# Shaping a Minibinder for a Bacterial Toxin-Antitoxin Protein

The target is a protein from Pseudomonadota, annotated as the antitoxin component of a toxin-antitoxin system. The sequence used here may represent a single domain.

Target sequence: MPQPPTPHERLRFLADLAQKEARHLALTDARLFAQPFTEARARSLAQDIDLAERADAFVARFGRLQDTLGDKLIPRHLEALGEKTGAAIDNLDKAERLGWVPSTEDWMAMRKLRNQMIHEYIDDPNILANALQSGHEYVATLVQVTNNILKDLEARGWRG

The site is a mostly helical surface, with a short loop, that mixes nonpolar, polar and charged side chains. The starting design is an 81-residue minibinder whose position against the target cannot be predicted with confidence.

Starting sequence: SEMEEFRALVGEIMEALENGELDEEVANKLLFRLLLVVHPLRRADPNSPEHKKAQRLYRRAEDAVKRGDYDGLRAVYDEAG

Structure prediction before any mutation:
């Protein structure tokens, strides 16, 4: 019979999940931003269903990776190190001190950006283009956080 | 300039709050526009004093909006100047 996962088995699962989500985000990012996301492209979203679907996928995958990292992988990794976990910002501050997250302030800005990109209040094409382009610029940060955590797990022998 | 635009947006928030017009929808739109001013500064140099100042001021503005704190917003407005 299968046994319940150990804490390190949970970490390996979450690390693999985050790596897969980072790969999917990076692919979507490369497709959507092969050309800069200009105001003209934002104006075309109402008529260009394929572009709109790519933009939606980008926002969804951005949020999914950030949630996996912030809500699941980071807290579980901290717990495996014997650290207390608490409010999200406290966990992020610890992750920053450990070298996993470059900046807690950037993380919070990313989250607010993502929450607003899901909201249907962005009617101004210039604001929407700026928001999407800003999200694109944060992708490298999310990928780097993923890689930093994976490296730490590898160095500790917790990834197999 | 980005800091001039930042300051102007804080002024719009202050005016809306003073006039009783800062409902959740208006607040979200103005704070989002304020956040978008921070991102070009990050693109130019994420470690610049100007970017770090803008991030700190954004956080304070958001907190002040949540509390309806006009004096807190005025302090942000003055410091952005």
């Amino acid at each position: 019979m299968p046994q319940p996962p150990t804490p390190h088995e949970r970490l390996r699962f979450l690390a693999d999940l985050a790596q897969k989500e980072a790969r999917h985000l990076a692919l979507t990012d490369a497709r959507l931003f092969a050309q800069p996301f200009t105001e003209a492209r934002a104006r075309s979203l109402a008529q260009d269903i394929d572009l709109a679907e790519r933009a939606d996928a980008f926002v969804a995958r951005f949020g999914r990776l950030q949630d996996t990292l912030g809500d699941k992988l980071i807290p579980r990794h901290l717990e495996a190190l014997g650290e207390k976990t608490g409010a999200a910002i406290d966990n992020l501050d610890k992750a920053e001190r450990l070298g996993w997250v470059p900046s807690t302030e950037d993380w919070m800005a990313m989250r607010k950006l993502r929450n607003q990109m899901i909201h249907e209040y962005i009617d101004d094409p210039n604001i929407l283009a700026n928001a999407l382009q800003s999200g694109h610029e944060y992708v490298a940060t999310l990928v780097q956080v993923t890689n930093n955590i994976l490296k730490d797990l590898e160095a500790r022998g917790w990834r197999g | 300039s980005e800091m001039e635009e930042f300051r102007a947006l804080v002024g719009e928030i202050m005016e809306a709050l003073e006039n009783g017009e800062l409902d959740e929808e208006v607040a979200n739109k103005l704070l989002f526009r304020l956040l978008l001013v921070v991102h070009p500064l990050r693109r130019a140099d994420p470690n610049s004093p100007e970017h770090k100042k803008a991030q700190r001021l954004y956080r304070r503005a958001e907190d002040a909006v949540k509390r309806g704190d006009y004096d807190g917003l005025r302090a942000v407005y003055d410091e952005a100047g």

Every structure and every verdict on binding below is computed rather than measured. Each mutant is made from, and compared with, the best design so far, called the working design.

## The faces of binder helices 2 and 3

The first mutant carries F32V, which shrinks an aromatic residue on binder helix 2. With no dependable starting complex, Phe32 has no assignable partners. When the substitution is introduced, predicted binding declines, and Phe32 stays. The mutant's placement is also uncertain, so contacts offer no explanation.

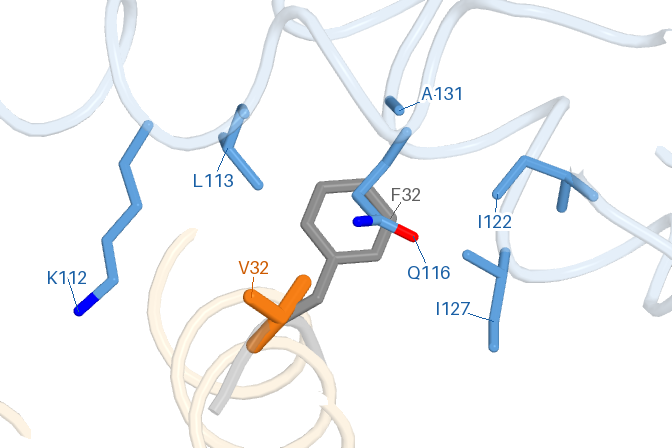
F32V, with the old side chain in gray, the new one in orange and target residues, including Leu113, Gln116 and Ile127, in blue. Throughout, dashed lines are the polar contacts of just the one model drawn; only those that persist from model to model count as bonds in the text.

The next mutant pairs F32Y, which adds a hydroxyl to the ring, with E62S, which removes a negative charge from helix 3. Neither original residue has known contacts. The pair is likely detrimental to binding and is set aside. The complex remains unresolved, and the effects of the two substitutions cannot be separated.

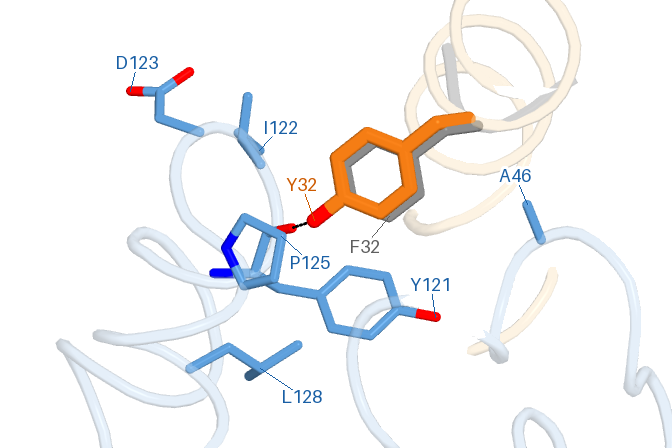
F32Y near target Tyr121, Ile122 and Asp123, with the old binder superimposed on the new pose.

L36H puts a polar ring in place of a helix 2 leucine whose partners are likewise unknown. The model indicates a weaker interface, so Leu36 remains. Losing nonpolar surface could be responsible, but there is no reliable structure to support the idea.

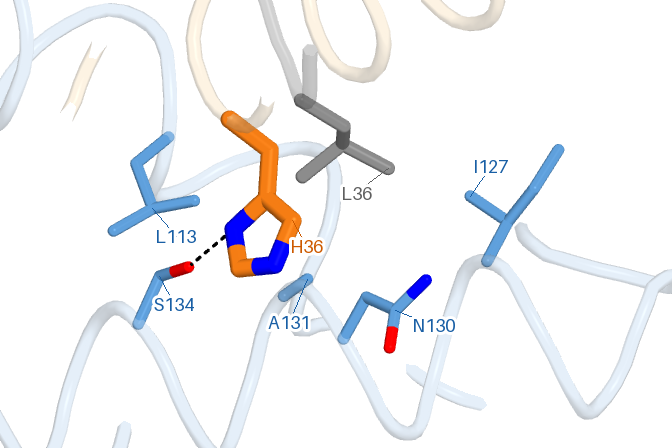
L36H with target Leu113, Ile127, Asn130, Ala131 and Ser134.

H51Y enlarges a ring on helix 3, again without established contacts. This mutant is expected to bind about as well as the working design and is not adopted. Its orientation on the target is still in doubt.

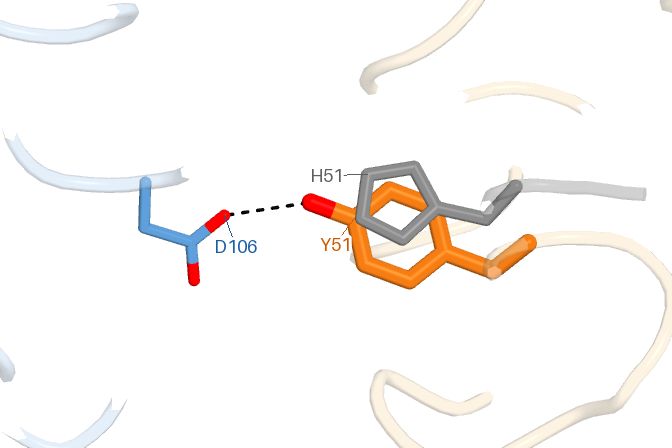
H51Y with target Asp106.

R43Y exchanges a positive charge on helix 2, as yet without a clear partner, for an aromatic ring. The mutant is predicted to be less able to bind, and Arg43 is retained. No trustworthy complex emerges to show why.

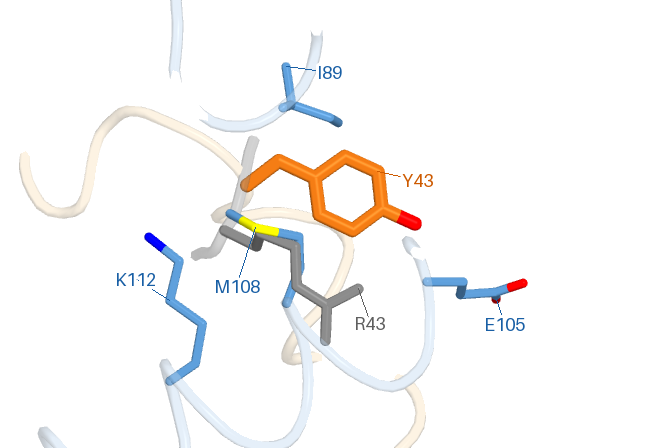
R43Y near target Glu105, Met108 and Lys112, with the old binder superimposed on the new pose.

Q55L replaces a polar helix 3 glutamine, whose contacts are undefined, with a nonpolar residue of similar size. With this substitution, predicted binding improves greatly, and the mutant becomes the working design. The complex can now be modelled with confidence, with Leu55 resting against target Glu105. Leucine favors helices and can cover the hydrocarbon part of a glutamate without burying an amide, which may help seat helix 3. That contact alone hardly explains so large a gain.

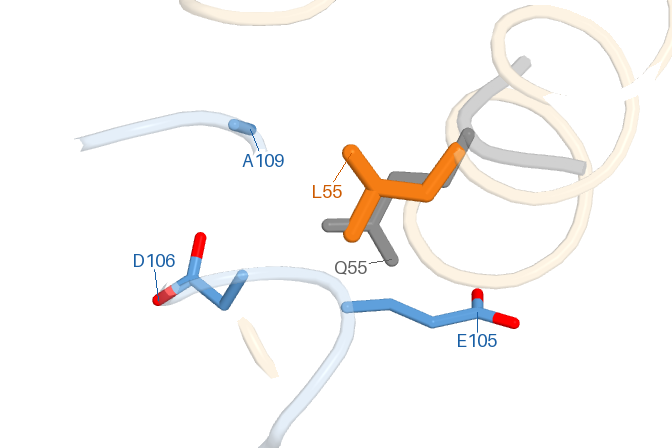
Q55L with target Glu105, Asp106 and Ala109.

## Around target Leu113 and Ile127

F32V is now made in the Leu55 background. Here binder Phe32 lies against target Leu113, Gln116, Ile122, Ile127 and Ala131, a largely nonpolar patch. The substitution is likely very detrimental to binding and is rejected. The binder no longer has a well-defined placement, suggesting that this version of the interface depends on the broad surface of the ring.

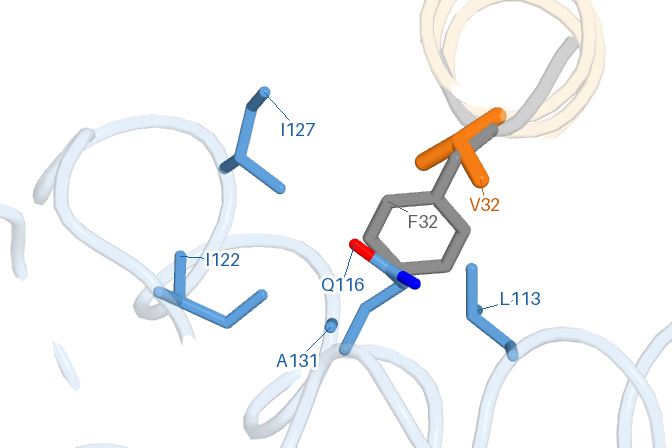
F32V with target Leu113, Gln116, Ile122, Ile127 and Ala131.

L35W enlarges a residue one turn along helix 2, where leucine touches target Ala109, Lys112 and Leu113. The model predicts a much weaker interface, so Leu35 stays. Tryptophan's contacts cannot be assigned reliably, but its rigid double ring is probably too bulky for a space that leucine fits.

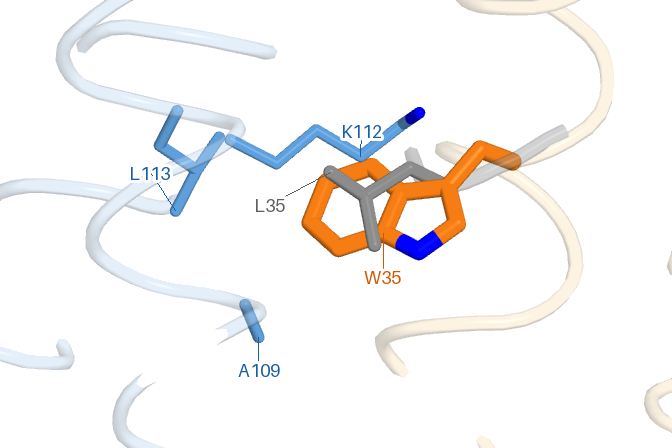
L35W with target Ala109, Lys112 and Leu113.

The next mutant combines F32R and E62M. Binder Phe32 covers the nonpolar patch, while Glu62 lies against target Lys112 and forms a salt bridge with it. The mutant is expected to bind far more loosely and is discarded. Its position becomes uncertain. Placing a charge among nonpolar residues is a plausible cause, although the substitution at position 62 may contribute.

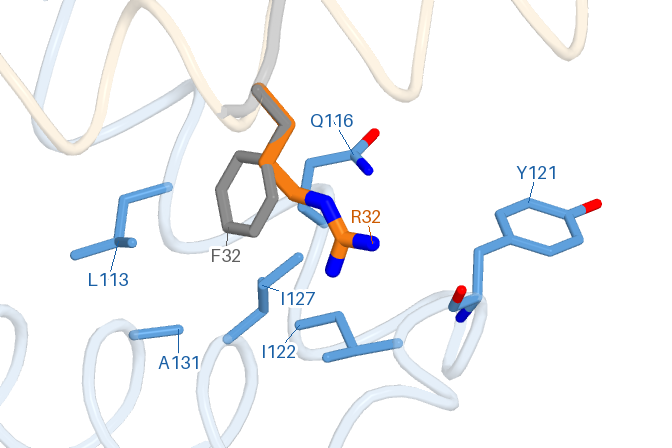
F32R with target Leu113, Ile122 and Ile127, the mutant superimposed on the earlier design's pose.

## The acidic residues Asp106 and Glu137 of the target

R42G and R43Y together replace neighboring arginines on helix 2. Binder Arg42 forms a salt bridge with target Asp106, lies against Tyr138, and hydrogen-bonds to Thr141 and the backbone of Glu137. Binder Arg43 pairs with the charge of target Glu137. The mutant is predicted to be much less able to bind, and both arginines are kept. No dependable complex remains. Neither replacement can form a salt bridge, and glycine may also loosen the helix, but the loss cannot be apportioned between them.

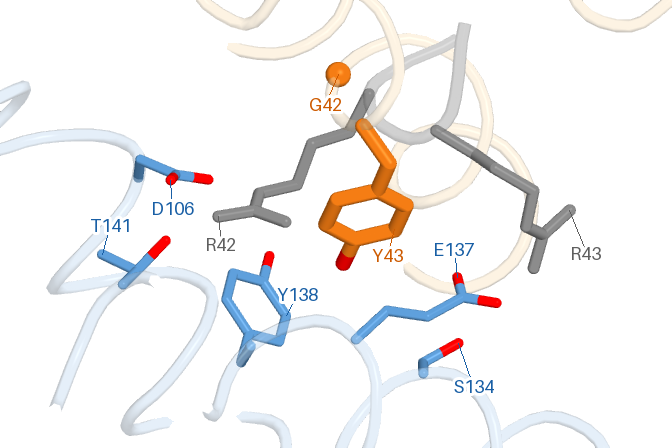
R42G and R43Y with target Asp106, Glu137, Tyr138 and Thr141, the mutant superimposed on the earlier design's pose.

## The nonpolar patch and its surroundings

F32Q puts an uncharged amide where the binder's phenyl ring meets target Leu113, Ile127 and their neighbors. Predicted binding falls sharply, and the working design is unchanged. The binder again lacks a clear placement. Because glutamine is neutral, the result suggests that polarity, even without charge, suits this patch poorly.

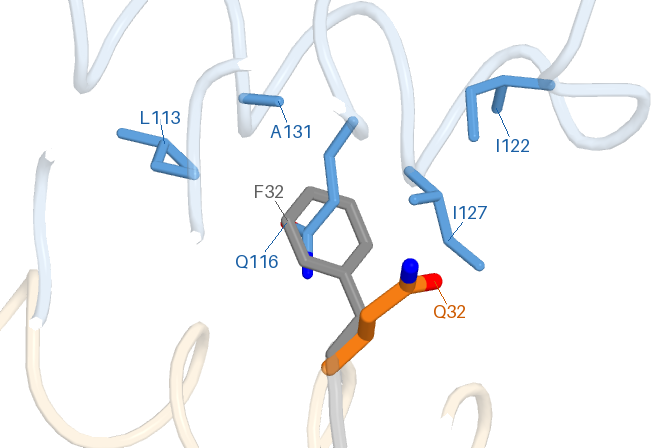
F32Q with target Leu113, Gln116, Ile122, Ile127 and Ala131.

R56K exchanges one basic residue for another on helix 3, where Arg56 makes no persistent contact with the target. The substitution is likely neutral for binding and is not carried forward. Lysine finds no lasting partner either, consistent with a position outside the interface.

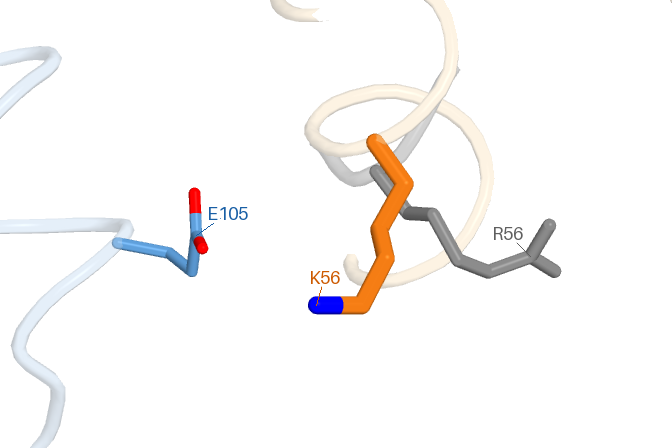
R56K with target Glu105.

H39M and R59H alter both helices at once. Binder His39 touches target Ser134, Glu137 and Tyr138 and hydrogen-bonds to Glu137, while binder Arg59 forms a salt bridge with target Glu105. The model indicates a stronger interface, and both substitutions enter the working design.

Met39 lies against target Ser134 and Tyr138, without the hydrogen bond. His59 gives up the salt bridge but hydrogen-bonds to the backbone of target Glu105 and nestles against Glu105, Met108 and Ala109. A closer fit may outweigh the lost polar interactions, though neither substitution can be credited alone.

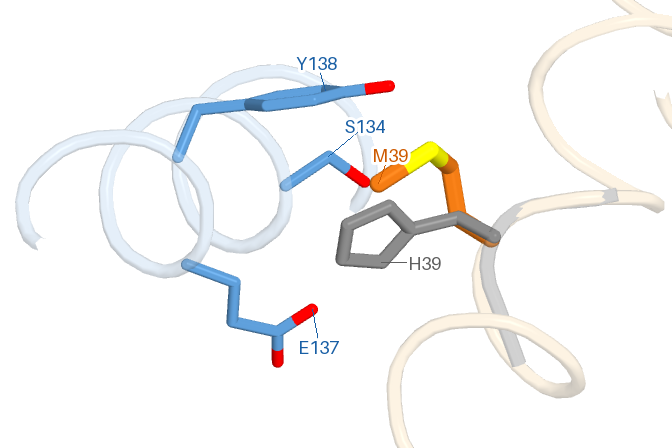
H39M with target Ser134, Glu137 and Tyr138.

F32Y is next tested by itself, with binder Phe32 still covering the patch from target Leu113 to Ala131. The mutant is expected to bind far more loosely and is dropped. Tyr32 hydrogen-bonds to target Asn115 and touches Gln116, but loses the nonpolar partners of the phenyl ring. Binder Leu36 gains contact with target Leu113, while binder Met39 loses target Tyr138 and binder Arg42 loses its hydrogen bond to the target's Glu137 backbone. The hydroxyl appears to draw the ring toward polar partners, disturbing contacts farther along the helix.

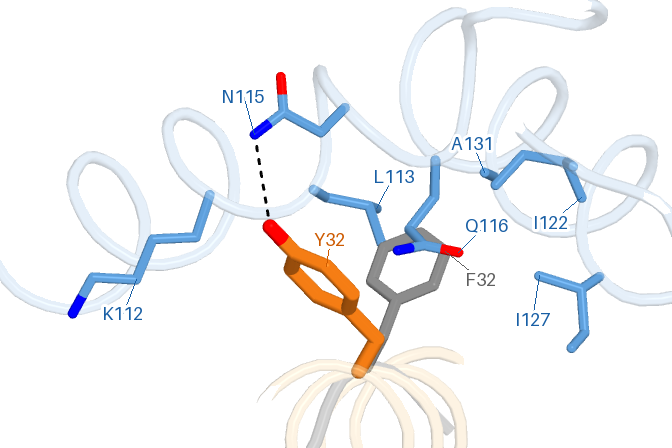
F32Y with target Leu113, Asn115, Gln116 and Ile127.

## Helix 3 and target Lys112

E62Y replaces the binder glutamate that lies against target Lys112 and pairs with its charge. The mutant is predicted to be better able to bind and becomes the working design. Tyr62 keeps the contact without the salt bridge. Target Lys112 also gains a contact with binder Tyr58 and a hydrogen bond with binder His59, while losing binder Leu35. Elsewhere, binder Lys29 reaches target Ile127. Aromatic rings can lie along a lysine's hydrocarbon chain, and this enclosure may be worth more than an exposed ion pair.

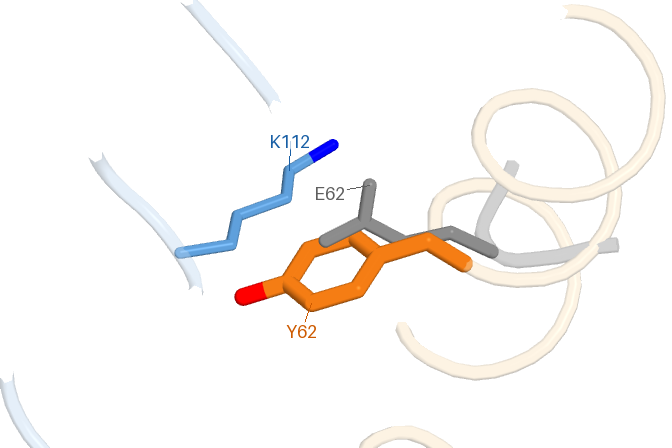
E62Y with target Lys112.

K52P introduces proline into helix 3, where Lys52 only grazes target Glu105. With this substitution, predicted binding declines steeply, so Lys52 stays. Pro52 makes the same marginal contact, but other parts of the interface shift. Binder Phe32 trades target Ala131 for Ile122, and binder Leu35 gains target Ala109 and Lys112. Binder Lys29 and Met39 lose target Ile127 and Tyr138, respectively. Proline cannot donate a backbone hydrogen bond, so it probably distorts the helix and changes how the binder sits.

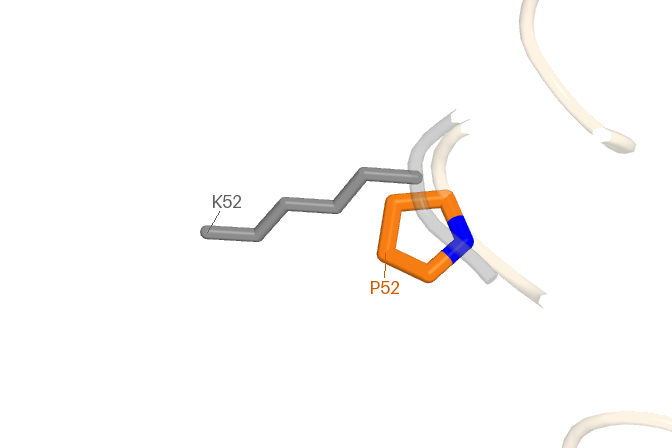
K52P, with no target residue close enough to be drawn.

## Helix 2 and target Ile127

F32V is made in the design carrying Met39, Leu55, His59 and Tyr62. Binder Phe32 now touches target Leu113, Gln116, Ile127 and Ala131, but no longer Ile122. The substitution is likely beneficial for binding and is adopted.

Val32 keeps all of these partners except Ala131. Binder Arg33 gains contact with target Ile127, and binder Tyr58 with target Ala109, although binder Glu25 comes near the like charge of target Asp123. The same substitution lowers predicted binding in both earlier backgrounds. One interpretation is that H39M, R59H and E62Y, as a group, secure the binder well enough that the large ring is dispensable and a smaller nonpolar residue lets its neighbors approach.

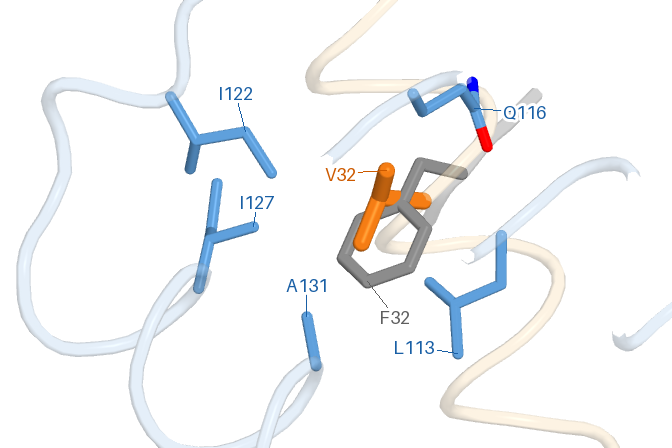
F32V with target Leu113, Gln116, Ile122, Ile127 and Ala131.

## The assembled interface

This last mutant is the best design overall. It carries F32V, H39M, Q55L, R59H and E62Y, has a confidently modelled interface, and is predicted to bind far better than the starting design.

Final sequence: SEMEEFRALVGEIMEALENGELDEEVANKLLVRLLLVVMPLRRADPNSPEHKKALRLYHRAYDAVKRGDYDGLRAVYDEAG

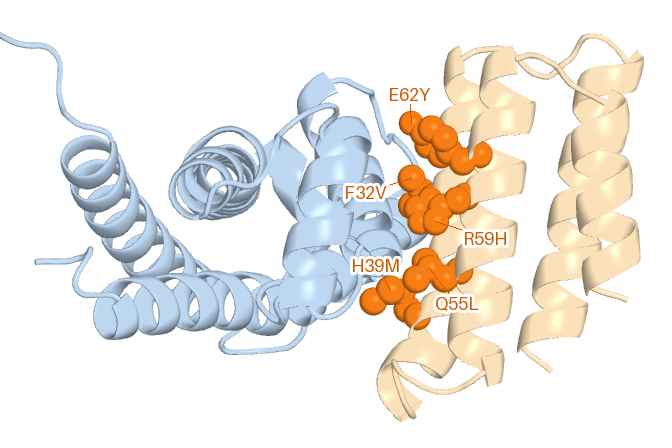
The final complex, with the target in pale blue, the binder in pale orange and side chains that differ from the start as orange spheres.

## What the target wants from a binder

On binder helix 2, the predictions favor a nonpolar residue at position 32, facing target Leu113 and Ile127. Phenylalanine is preferred in the earlier backgrounds and valine in the later one. Leucine suits position 35, beside target Ala109 and Leu113. Arginines at 42 and 43 complement target Asp106 and Glu137, with Arg42 also supplying hydrogen bonds.

On helix 3, the predictions favor leucine at 55 against target Glu105, the largest gain from any substitution, and tyrosine at 62 against target Lys112. His59, against target Glu105, Met108 and Ala109, is favored together with Met39 on helix 2, beside target Ser134 and Tyr138. Close packing can apparently repay the loss of a salt bridge.

The predictions disfavor polar or charged groups at binder position 32, tryptophan at 35, histidine at 36, proline at 52, and removal of the arginine pair. They also suggest that the best size for a side chain depends on the rest of the interface, so a rejected substitution can merit another test once its surroundings change.